# Substitutions in a minibinder against Brachyspira sulfurtransferase

The target is a sulfurtransferase from Brachyspira.

Target sequence: MLKSLNVQEAADLIKSGNDIKLLDVRSKMEVNMTGAIEGSILIDLNDPKAENLVNGLDKSEKYLLYCATGARSEALANYMDRNGFNEIYYLIYAGHSQLAMALAK

Starting binder sequence: MKELVSEIKDIAFKIRLKLIKIFSKKVQKILDKKKGFSEEEKEKIRQGFVDSFQLILDPILLPIFKFLRKLAQ

Co-folded model of the target and the binder:
């Protein structure tokens, strides 16, 4: 299953206490500047090891992908869907900044 | 139509990954010839150039994916 979410839907999914695994699809440099959402696994598509890291993930888990604007997340989500991943959500038209703000107190 | 759209998205993604690898290798070749930088400094410089190149590539994916989403409807 592959589904796009808006910011509020993504925040609600994270807060629901479901066993969702977060993938931050930004570069290492971007994450170093801002931090990632707590518990996120970094998938830096500029890193030659990125595909190996993705292939090592448990394909039966539930994943929510986010990046800065949504483009990288959509691309990787489509790749994962084609490679046997069970349940994939990705944040569209928004990214880390908006999602972190929606989650903050 | 959804499968065709998914295949074209995958092609665009793989081309994007390949272009990043090519650019990174060319930058690395240039850095390998430079003196006066540590390997750590060279790696930071390489990452900066690759991230800058990403700023050119990833905006191209947006209109492609928007068009493909319309075709899949």
């Amino acid at each position: 299953m592959l589904k796009s979410l808006n910011v509020q839907e993504a925040a609600d999914l994270i807060k629901s206490g479901n066993d969702i695994k977060l993938l931050d699809v930004r570069s290492k440099m971007e994450v170093n500047m801002t931090g990632a959402i707590e518990g996120s696994i970094l998938i830096d598509l500029n890193d030659p090891k990125a595909e190996n890291l993705v292939n090592g993930l448990d394909k039966s888990e539930k994943y929510l992908l986010y990046c800065a604007t949504g483009a990288r997340s959509e691309a990787l989500a489509n790749y994962m869907d084609r490679n046997g991943f069970n349940e994939i959500y990705y944040l569209i038209y928004a990214g880390h900044s908006q999602l972190a703000m929606a989650l903050a107190k | 139509m959804k499968e065709l759209v998914s295949e074209i998205k995958d092609i665009a993604f793989k081309i994007r990954l390949k272009l990043i690898k090519i650019f990174s290798k060319k930058v690395q070749k240039i850095l390998d010839k430079k003196k006066g930088f540590s390997e750590e400094e060279k790696e930071k410089i390489r990452q900066g150039f690759v991230d800058s190149f990403q700023l050119i590539l990833d905006p191209i994916l947006l209109p492609i994916f928007k068009f493909l989403r319309k075709l899949a409807q």

All structures here, and all verdicts on whether binding rises, falls or holds, are computed rather than measured.

## Gln54Tyr

Q: What does Gln54Tyr, in the binder's second helix, do to the starting design?

A: The design ranks about the same, and the start remains the current lead. Gln54 hydrogen-bonds to target Asn46 and Arg72, whereas the bulkier tyrosine finds no lasting partner and the binder sits differently. The contacts do not explain why the ranking holds.

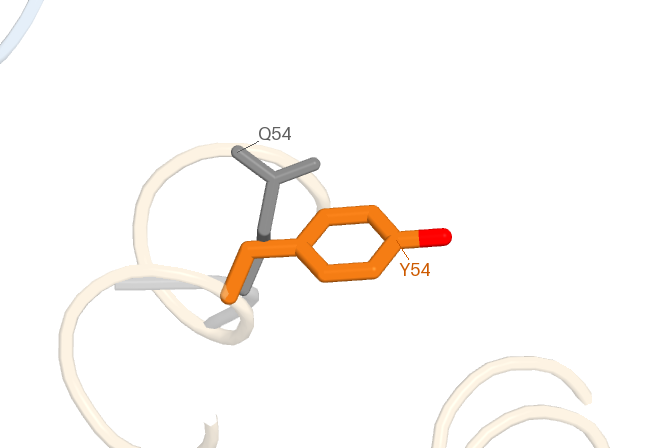
Gln54Tyr with the old binder overlaid on the new pose; close-ups show old side chains in gray, new ones in orange and any target residues in blue. Each close-up shows one of several predicted models, with close polar atoms joined by dashes; a bond that most other predictions lack is treated as absent in the text.

## Asp51Asn

Q: How does the design fare with Asp51Asn in the second helix?

A: It ranks higher and becomes the current lead. The neutral amide keeps the hydrogen bond to target Ser27 and the contact with Met29, but drops the bond to Asn46. Binder Leu17 now rests against target Leu45, while binder Gln54 stops packing against target Arg72. Removing a negative charge near target Glu30 may help in this setting.

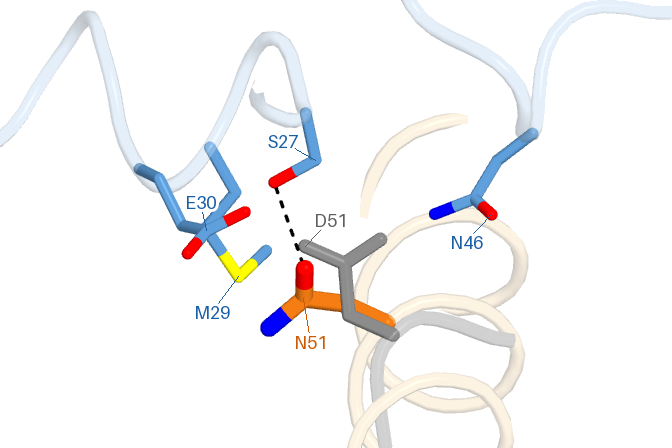
Asp51Asn with target Ser27, Met29, Glu30 and Asn46.

## Glu7Lys

Q: What follows when Glu7Lys reverses a charge in the first helix?

A: Computed binding goes down sharply. Either side chain only grazes target Arg82, but a positive charge plausibly suits that arginine less well. Farther away, binder Asn51 switches its hydrogen bond from target Ser27 to Asn46, and binder Arg16 and Gln54 lose their respective packing with target Leu45 and bond to Glu30.

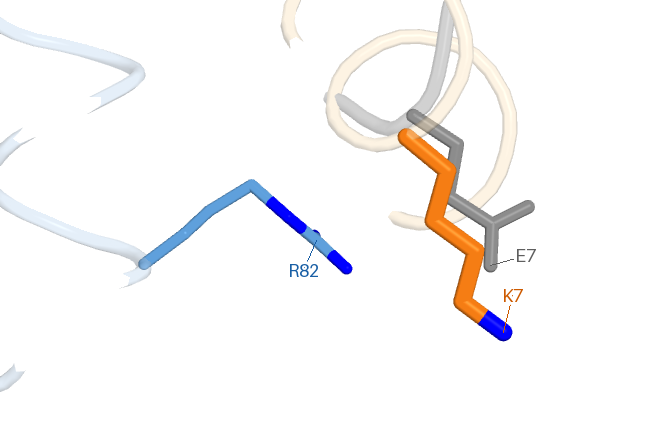
Glu7Lys beside target Arg82.

## Glu7Lys and Lys35Gly

Q: What if Glu7Lys comes with Lys35Gly in the binder's loop?

A: The pair underperforms the current lead in silico. Lys7 still only brushes target Arg82, and position 35 has no stable contact before or after. Binder Gln54 loses hydrogen bonds to target Glu30 and Arg72, which may contribute.

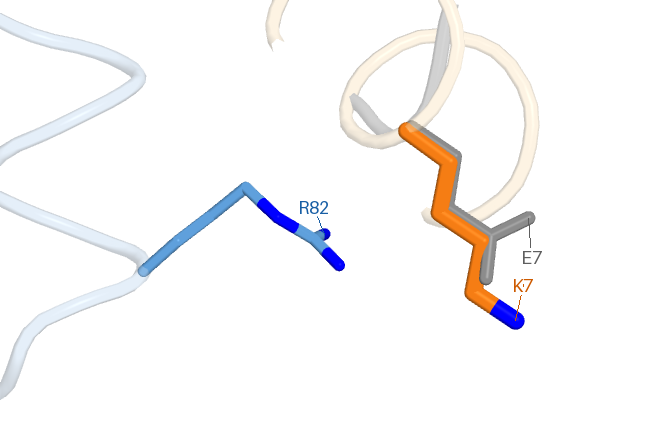
The Glu7Lys site with target Arg82.

## Glu7Lys and Gln47Glu

Q: How does Glu7Lys fare alongside Gln47Glu in the second helix?

A: Predicted affinity is lower. Lys7 now lies against target Arg82, bringing like charges together, while Glu47 hardly reaches target Lys28 and Met29. Binder Gln54 again loses its bonds to target Glu30 and Arg72, and binder Asp58 no longer packs against that arginine.

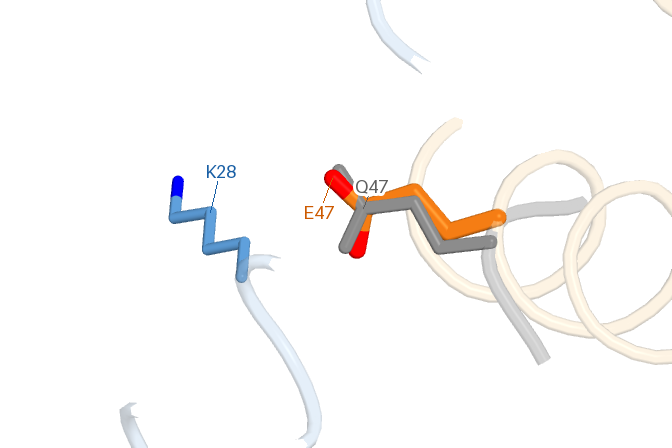
Gln47Glu near target Lys28.

## Glu3Thr

Q: What is the effect of Glu3Thr, near the beginning of the first helix?

A: The predicted effect is strongly negative. Glu3 forms a salt bridge with target Arg82, and with threonine there the binder cannot be placed reliably. A short, neutral side chain probably lacks both the reach and the charge for that pairing.

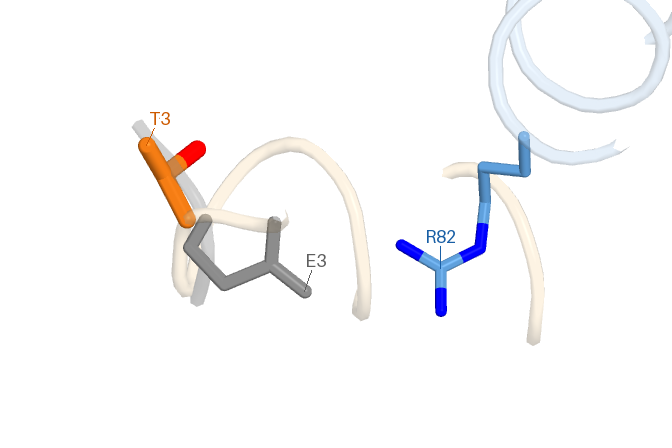
Glu3Thr overlaid on the earlier pose, with target Arg82.

## Ala12Leu and Leu55Asn

Q: What comes of Ala12Leu in the first helix plus Leu55Asn in the second?

A: This design outperforms the current lead in silico and replaces it, retaining Asn51. Neither position holds a steady contact with the target, before or after. Binder Arg16 gives up hydrogen bonds to target Asn46 and the Leu45 backbone and approaches the like-charged target Arg72. These contacts do not explain the gain, and neither substitution can be credited alone.

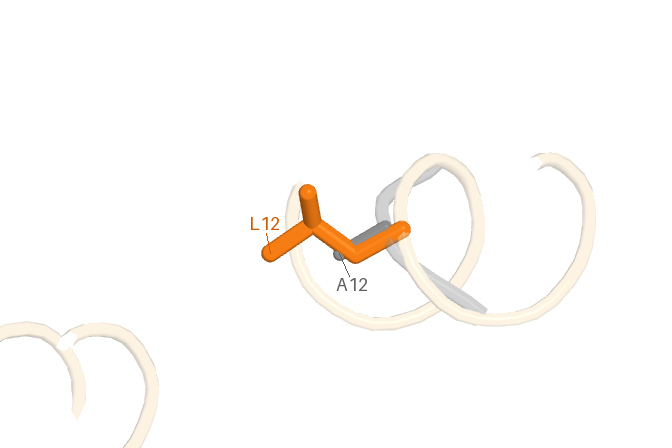
The Ala12Leu site, with no target residue close enough to show.

## Asp58Gln and Arg69Trp

Q: How do Asp58Gln and Arg69Trp, both in the second helix, affect the design?

A: It ranks far lower. Asp58 forms a salt bridge with target Arg72, while Arg69 forms one with target Glu74 and hydrogen-bonds to Tyr93. Their neutral replacements keep no steady contact, and the binder shifts position. Losing two charge pairs at once is a likely cause.

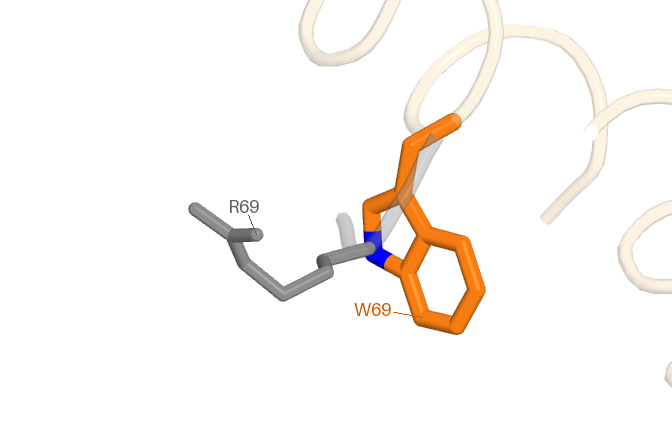
Arg69Trp, with the old binder overlaid on the new pose.

## Leu17Glu

Q: What does Leu17Glu do in the first helix?

A: Predicted affinity is much lower. Leu17 rests against target Leu45, but the glutamate variant has no dependable placement. A carboxylate prefers water or a polar partner, so it is probably a poor match for that leucine, and nearby target Glu51 may repel it.

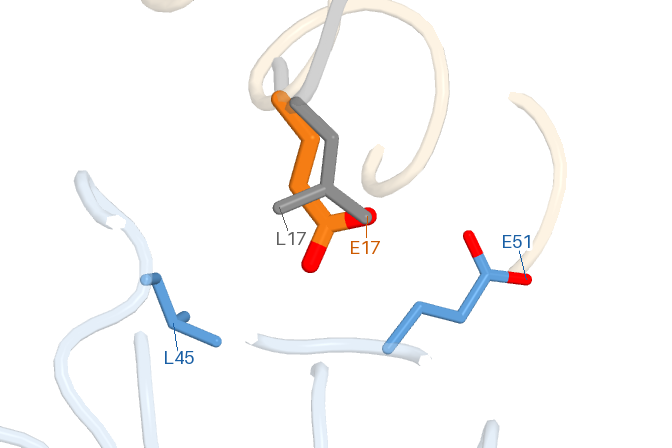
Leu17Glu overlaid on the earlier pose, with target Leu45 and Glu51.

## Phe65Ala

Q: Where does a design with Phe65Ala in the second helix rank?

A: It ranks far below the current lead. The phenylalanine ring lies across Glu74 and Ala75 on a target helix. Alanine makes no lasting contact and the binder docks differently, suggesting that a methyl group covers too little of this surface.

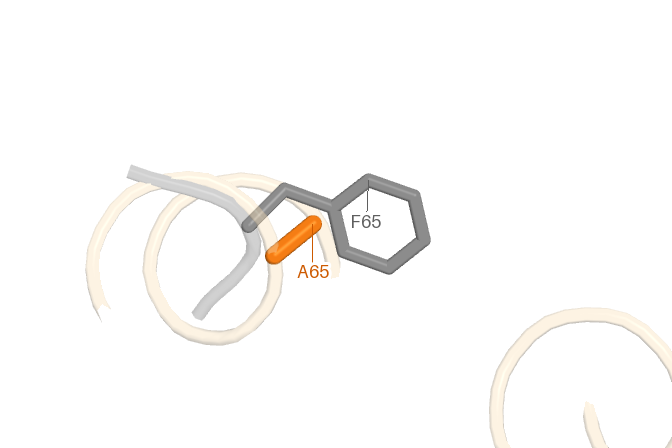
Phe65Ala, with the old binder superimposed on the new pose.

## Lys35Gly

Q: What does the loop substitution Lys35Gly do by itself?

A: Computed binding is essentially unchanged, and the current lead keeps Lys35. Neither residue engages the target steadily, which fits a loop position able to tolerate glycine's extra flexibility.

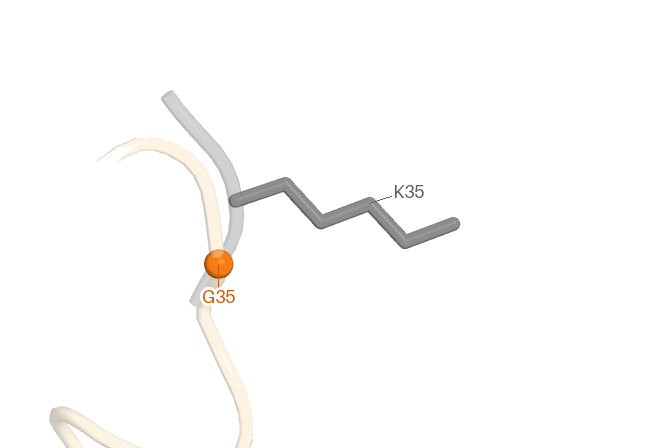
Lys35Gly, with no target residue near enough to draw.

## Gln54Leu and Phe65Pro

Q: What happens with Gln54Leu and Phe65Pro together in the second helix?

A: The design underperforms by a wide margin in silico, and no reliable bound arrangement emerges. Leucine cannot reproduce the hydrogen bonds from Gln54 to target Glu30, Asn46 and Arg72. Proline removes the ring covering target Glu74 and Ala75 and may distort the helix. Their separate shares are unknown.

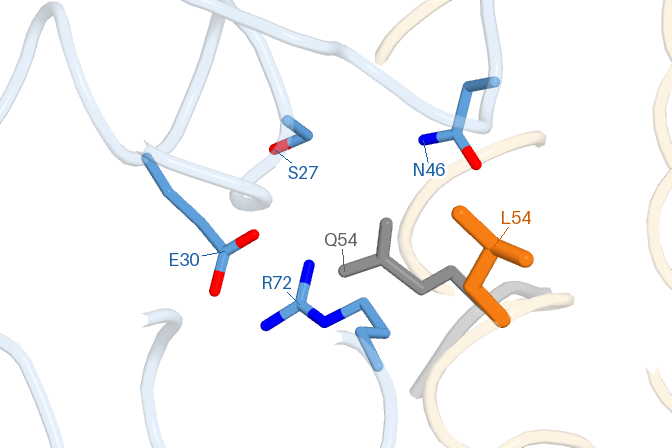
Gln54Leu overlaid on the earlier pose, with target Ser27, Glu30, Asn46 and Arg72.

## Gln47Glu and Asn51Asp

Q: What results from pairing Gln47Glu with Asn51Asp in the second helix?

A: Computed binding goes up, making this the current lead. Where Gln47 only skims target Met29, Glu47 forms a salt bridge with target Lys28. Asp51, the starting residue, keeps the contacts with target Ser27 and Met29 and regains the bond to Asn46, although it sits near the like-charged Glu30.

The added interactions may outweigh that repulsion, but neither substitution is isolated here. Since Asp51Asn ranks higher in the starting design, the preference at position 51 may depend on its surroundings.

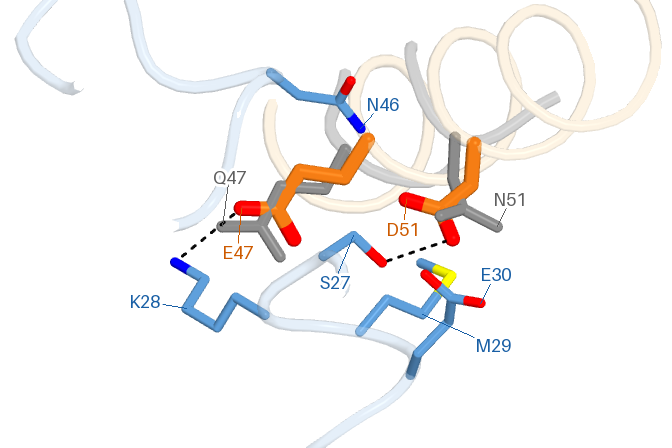
Asn51Asp and Gln47Glu with target Ser27, Lys28, Met29, Glu30 and Asn46.

## Glu7Ile and Arg69Met

Q: How does the design respond to Glu7Ile and Arg69Met, one in each helix?

A: The predicted effect is large and negative. Neither new residue holds on to the target, and the pose changes. Methionine is long but cannot replace the salt bridge from Arg69 to target Glu74, and the bond to Tyr93 also goes. Isoleucine removes a negative charge near target Arg82, so either substitution could contribute.

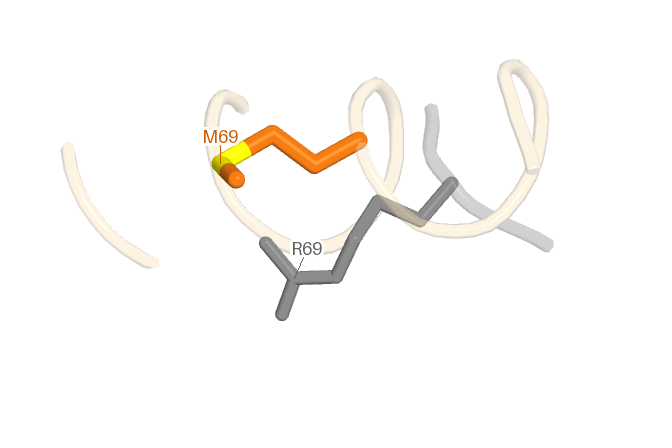
Arg69Met, with the old binder overlaid on the new pose.

## Arg16Glu and Phe65His

Q: What about Arg16Glu in the first helix with Phe65His in the second?

A: Computed binding drops steeply. Arg16 lies against target Leu45 and Arg72. Glutamate might seem a better partner for that arginine, yet it makes no steady contact. The smaller, more polar histidine only grazes target Glu74, where phenylalanine covers Ala71, Glu74 and Ala75. Lost packing may explain the result, along with the loss of binder Gln54's bond to target Glu30.

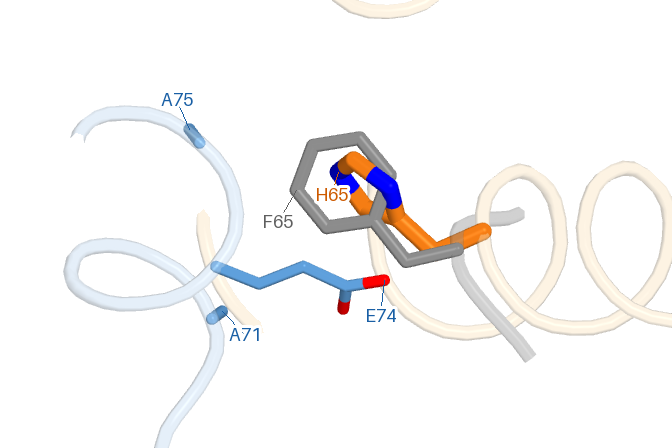
Phe65His with target Ala71, Glu74 and Ala75.

## Leu17Arg and Asp51Tyr

Q: How does a design carrying Leu17Arg and Asp51Tyr compare?

A: It ranks much lower. The binder is repositioned, and Arg17 lacks the light contact that leucine makes with target Leu45 and Glu51. Tyr51 lies against target Thr69 instead of bonding to Ser27 and Asn46. Its ring may be too large for that polar site, though the arginine could also matter.

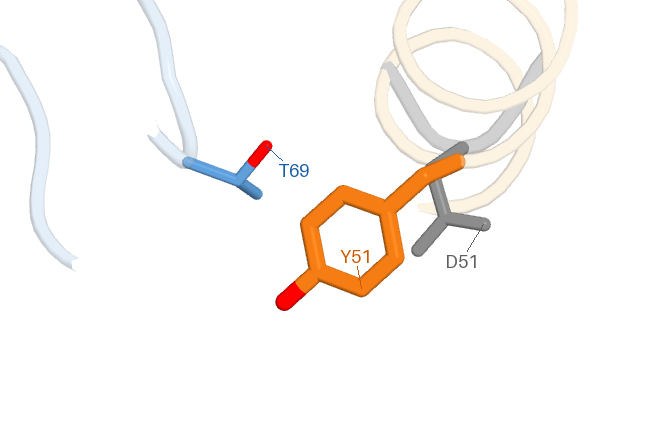
Asp51Tyr with target Thr69, the old binder overlaid on the new pose.

## Leu17Pro and Glu47Asp

Q: What do Leu17Pro and Glu47Asp do in combination?

A: Predicted affinity is far lower. The binder adopts another pose, in which neither residue has a stable target partner. Proline may disrupt the first helix, while aspartate, one carbon shorter than glutamate, may be unable to sustain the salt bridge to target Lys28.

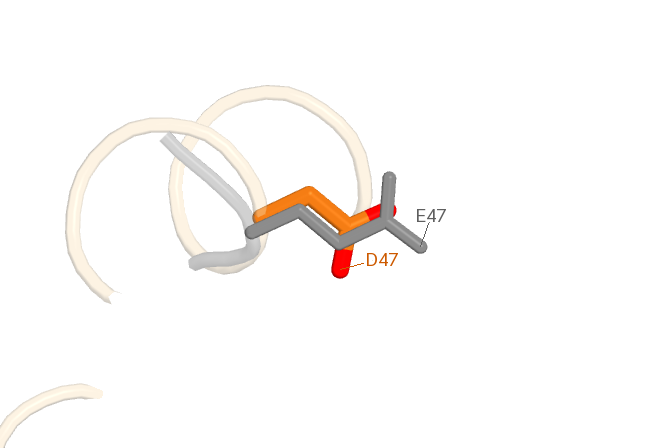
Glu47Asp, with the old binder superimposed on the new pose.

## Leu17Val and Leu61Ser

Q: What is the result of Leu17Val with Leu61Ser in the second helix?

A: The design greatly underperforms in silico. Val17 loses the faint contact with target Leu45 and Glu51, while position 61 just brushes target Ala71 either way. Binder Arg16 comes away from target Leu45 and Arg72, and binder Gln54 loses its bond to target Glu30. One or both leucines may help position the residues that touch the target more directly.

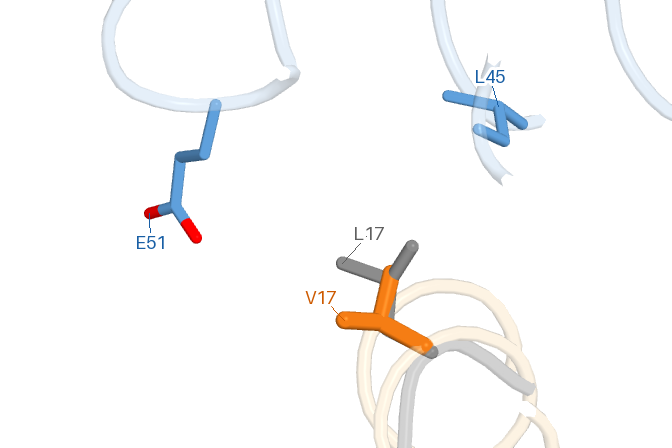
Leu17Val with target Leu45 and Glu51.

## Glu7Lys in a different background

Q: How does Glu7Lys fare now that the current lead carries Leu12, Glu47, Asp51 and Asn55?

A: Its predicted effect is again strongly negative. The slight contact with target Arg82 disappears and the binder settles differently. So small a contact hardly explains the loss, but charges act over a distance, and lysine may spoil the acidic patch that binder Glu3, Glu7 and Asp10 present to that arginine.

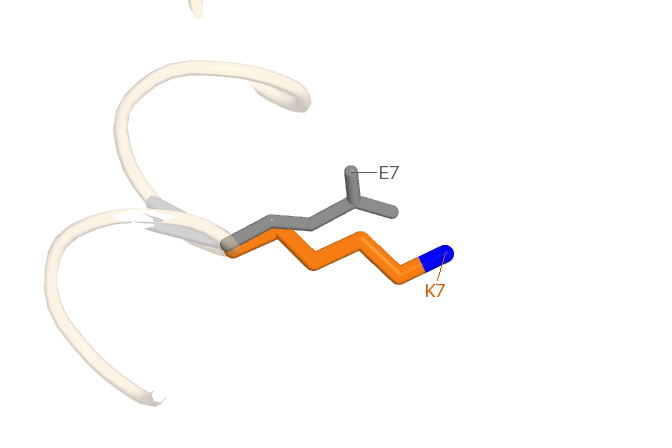
Glu7Lys, with the old binder overlaid on the new pose.

## Ala12Leu, Gln47Glu and Leu55Asn

The best design overall differs from the start by these three substitutions, with position 51 back at aspartate. It ranks far higher than the start, and its interface is predicted with confidence.

Final binder sequence: MKELVSEIKDILFKIRLKLIKIFSKKVQKILDKKKGFSEEEKEKIREGFVDSFQNILDPILLPIFKFLRKLAQ

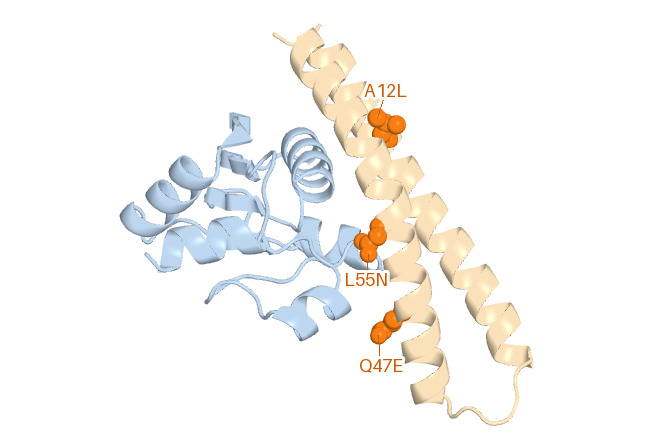
The whole final complex, with the target in pale blue, the binder in pale orange and the side chains from Ala12Leu, Gln47Glu and Leu55Asn as orange spheres.

## What this target wants from a binder

The predictions favor complementary charges along both helices. Binder Glu3 and Asp10 pair with target Arg82, Glu47 with target Lys28, Asp58 with target Arg72, and Lys9 and Arg69 with target Glu74. Of these, only Glu3 is tested by a single substitution.

They also favor large nonpolar side chains between those pairs. Binder Phe65 covers target Ala71, Glu74 and Ala75, and binder Leu17 sits beside target Leu45. Binder Phe13, never varied, lies against target Leu45, Ala75, Leu76 and Tyr79.

Polar side chains complete the modelled interface. Binder Ser6 bonds to target Asn78 and Arg82, and aspartate or asparagine at binder position 51 bonds to target Ser27. Binder Gln54 links target Glu30, Asn46 and Arg72, although tyrosine there ranks about the same in the starting design.

The predictions argue against lysine at binder position 7, removing the acid at 3, placing an acid at 17 and trimming away the ring at 65. On evidence from paired substitutions only, they also disfavor prolines in the helices, a bulky ring at 51 and neutral residues at 58 or 69.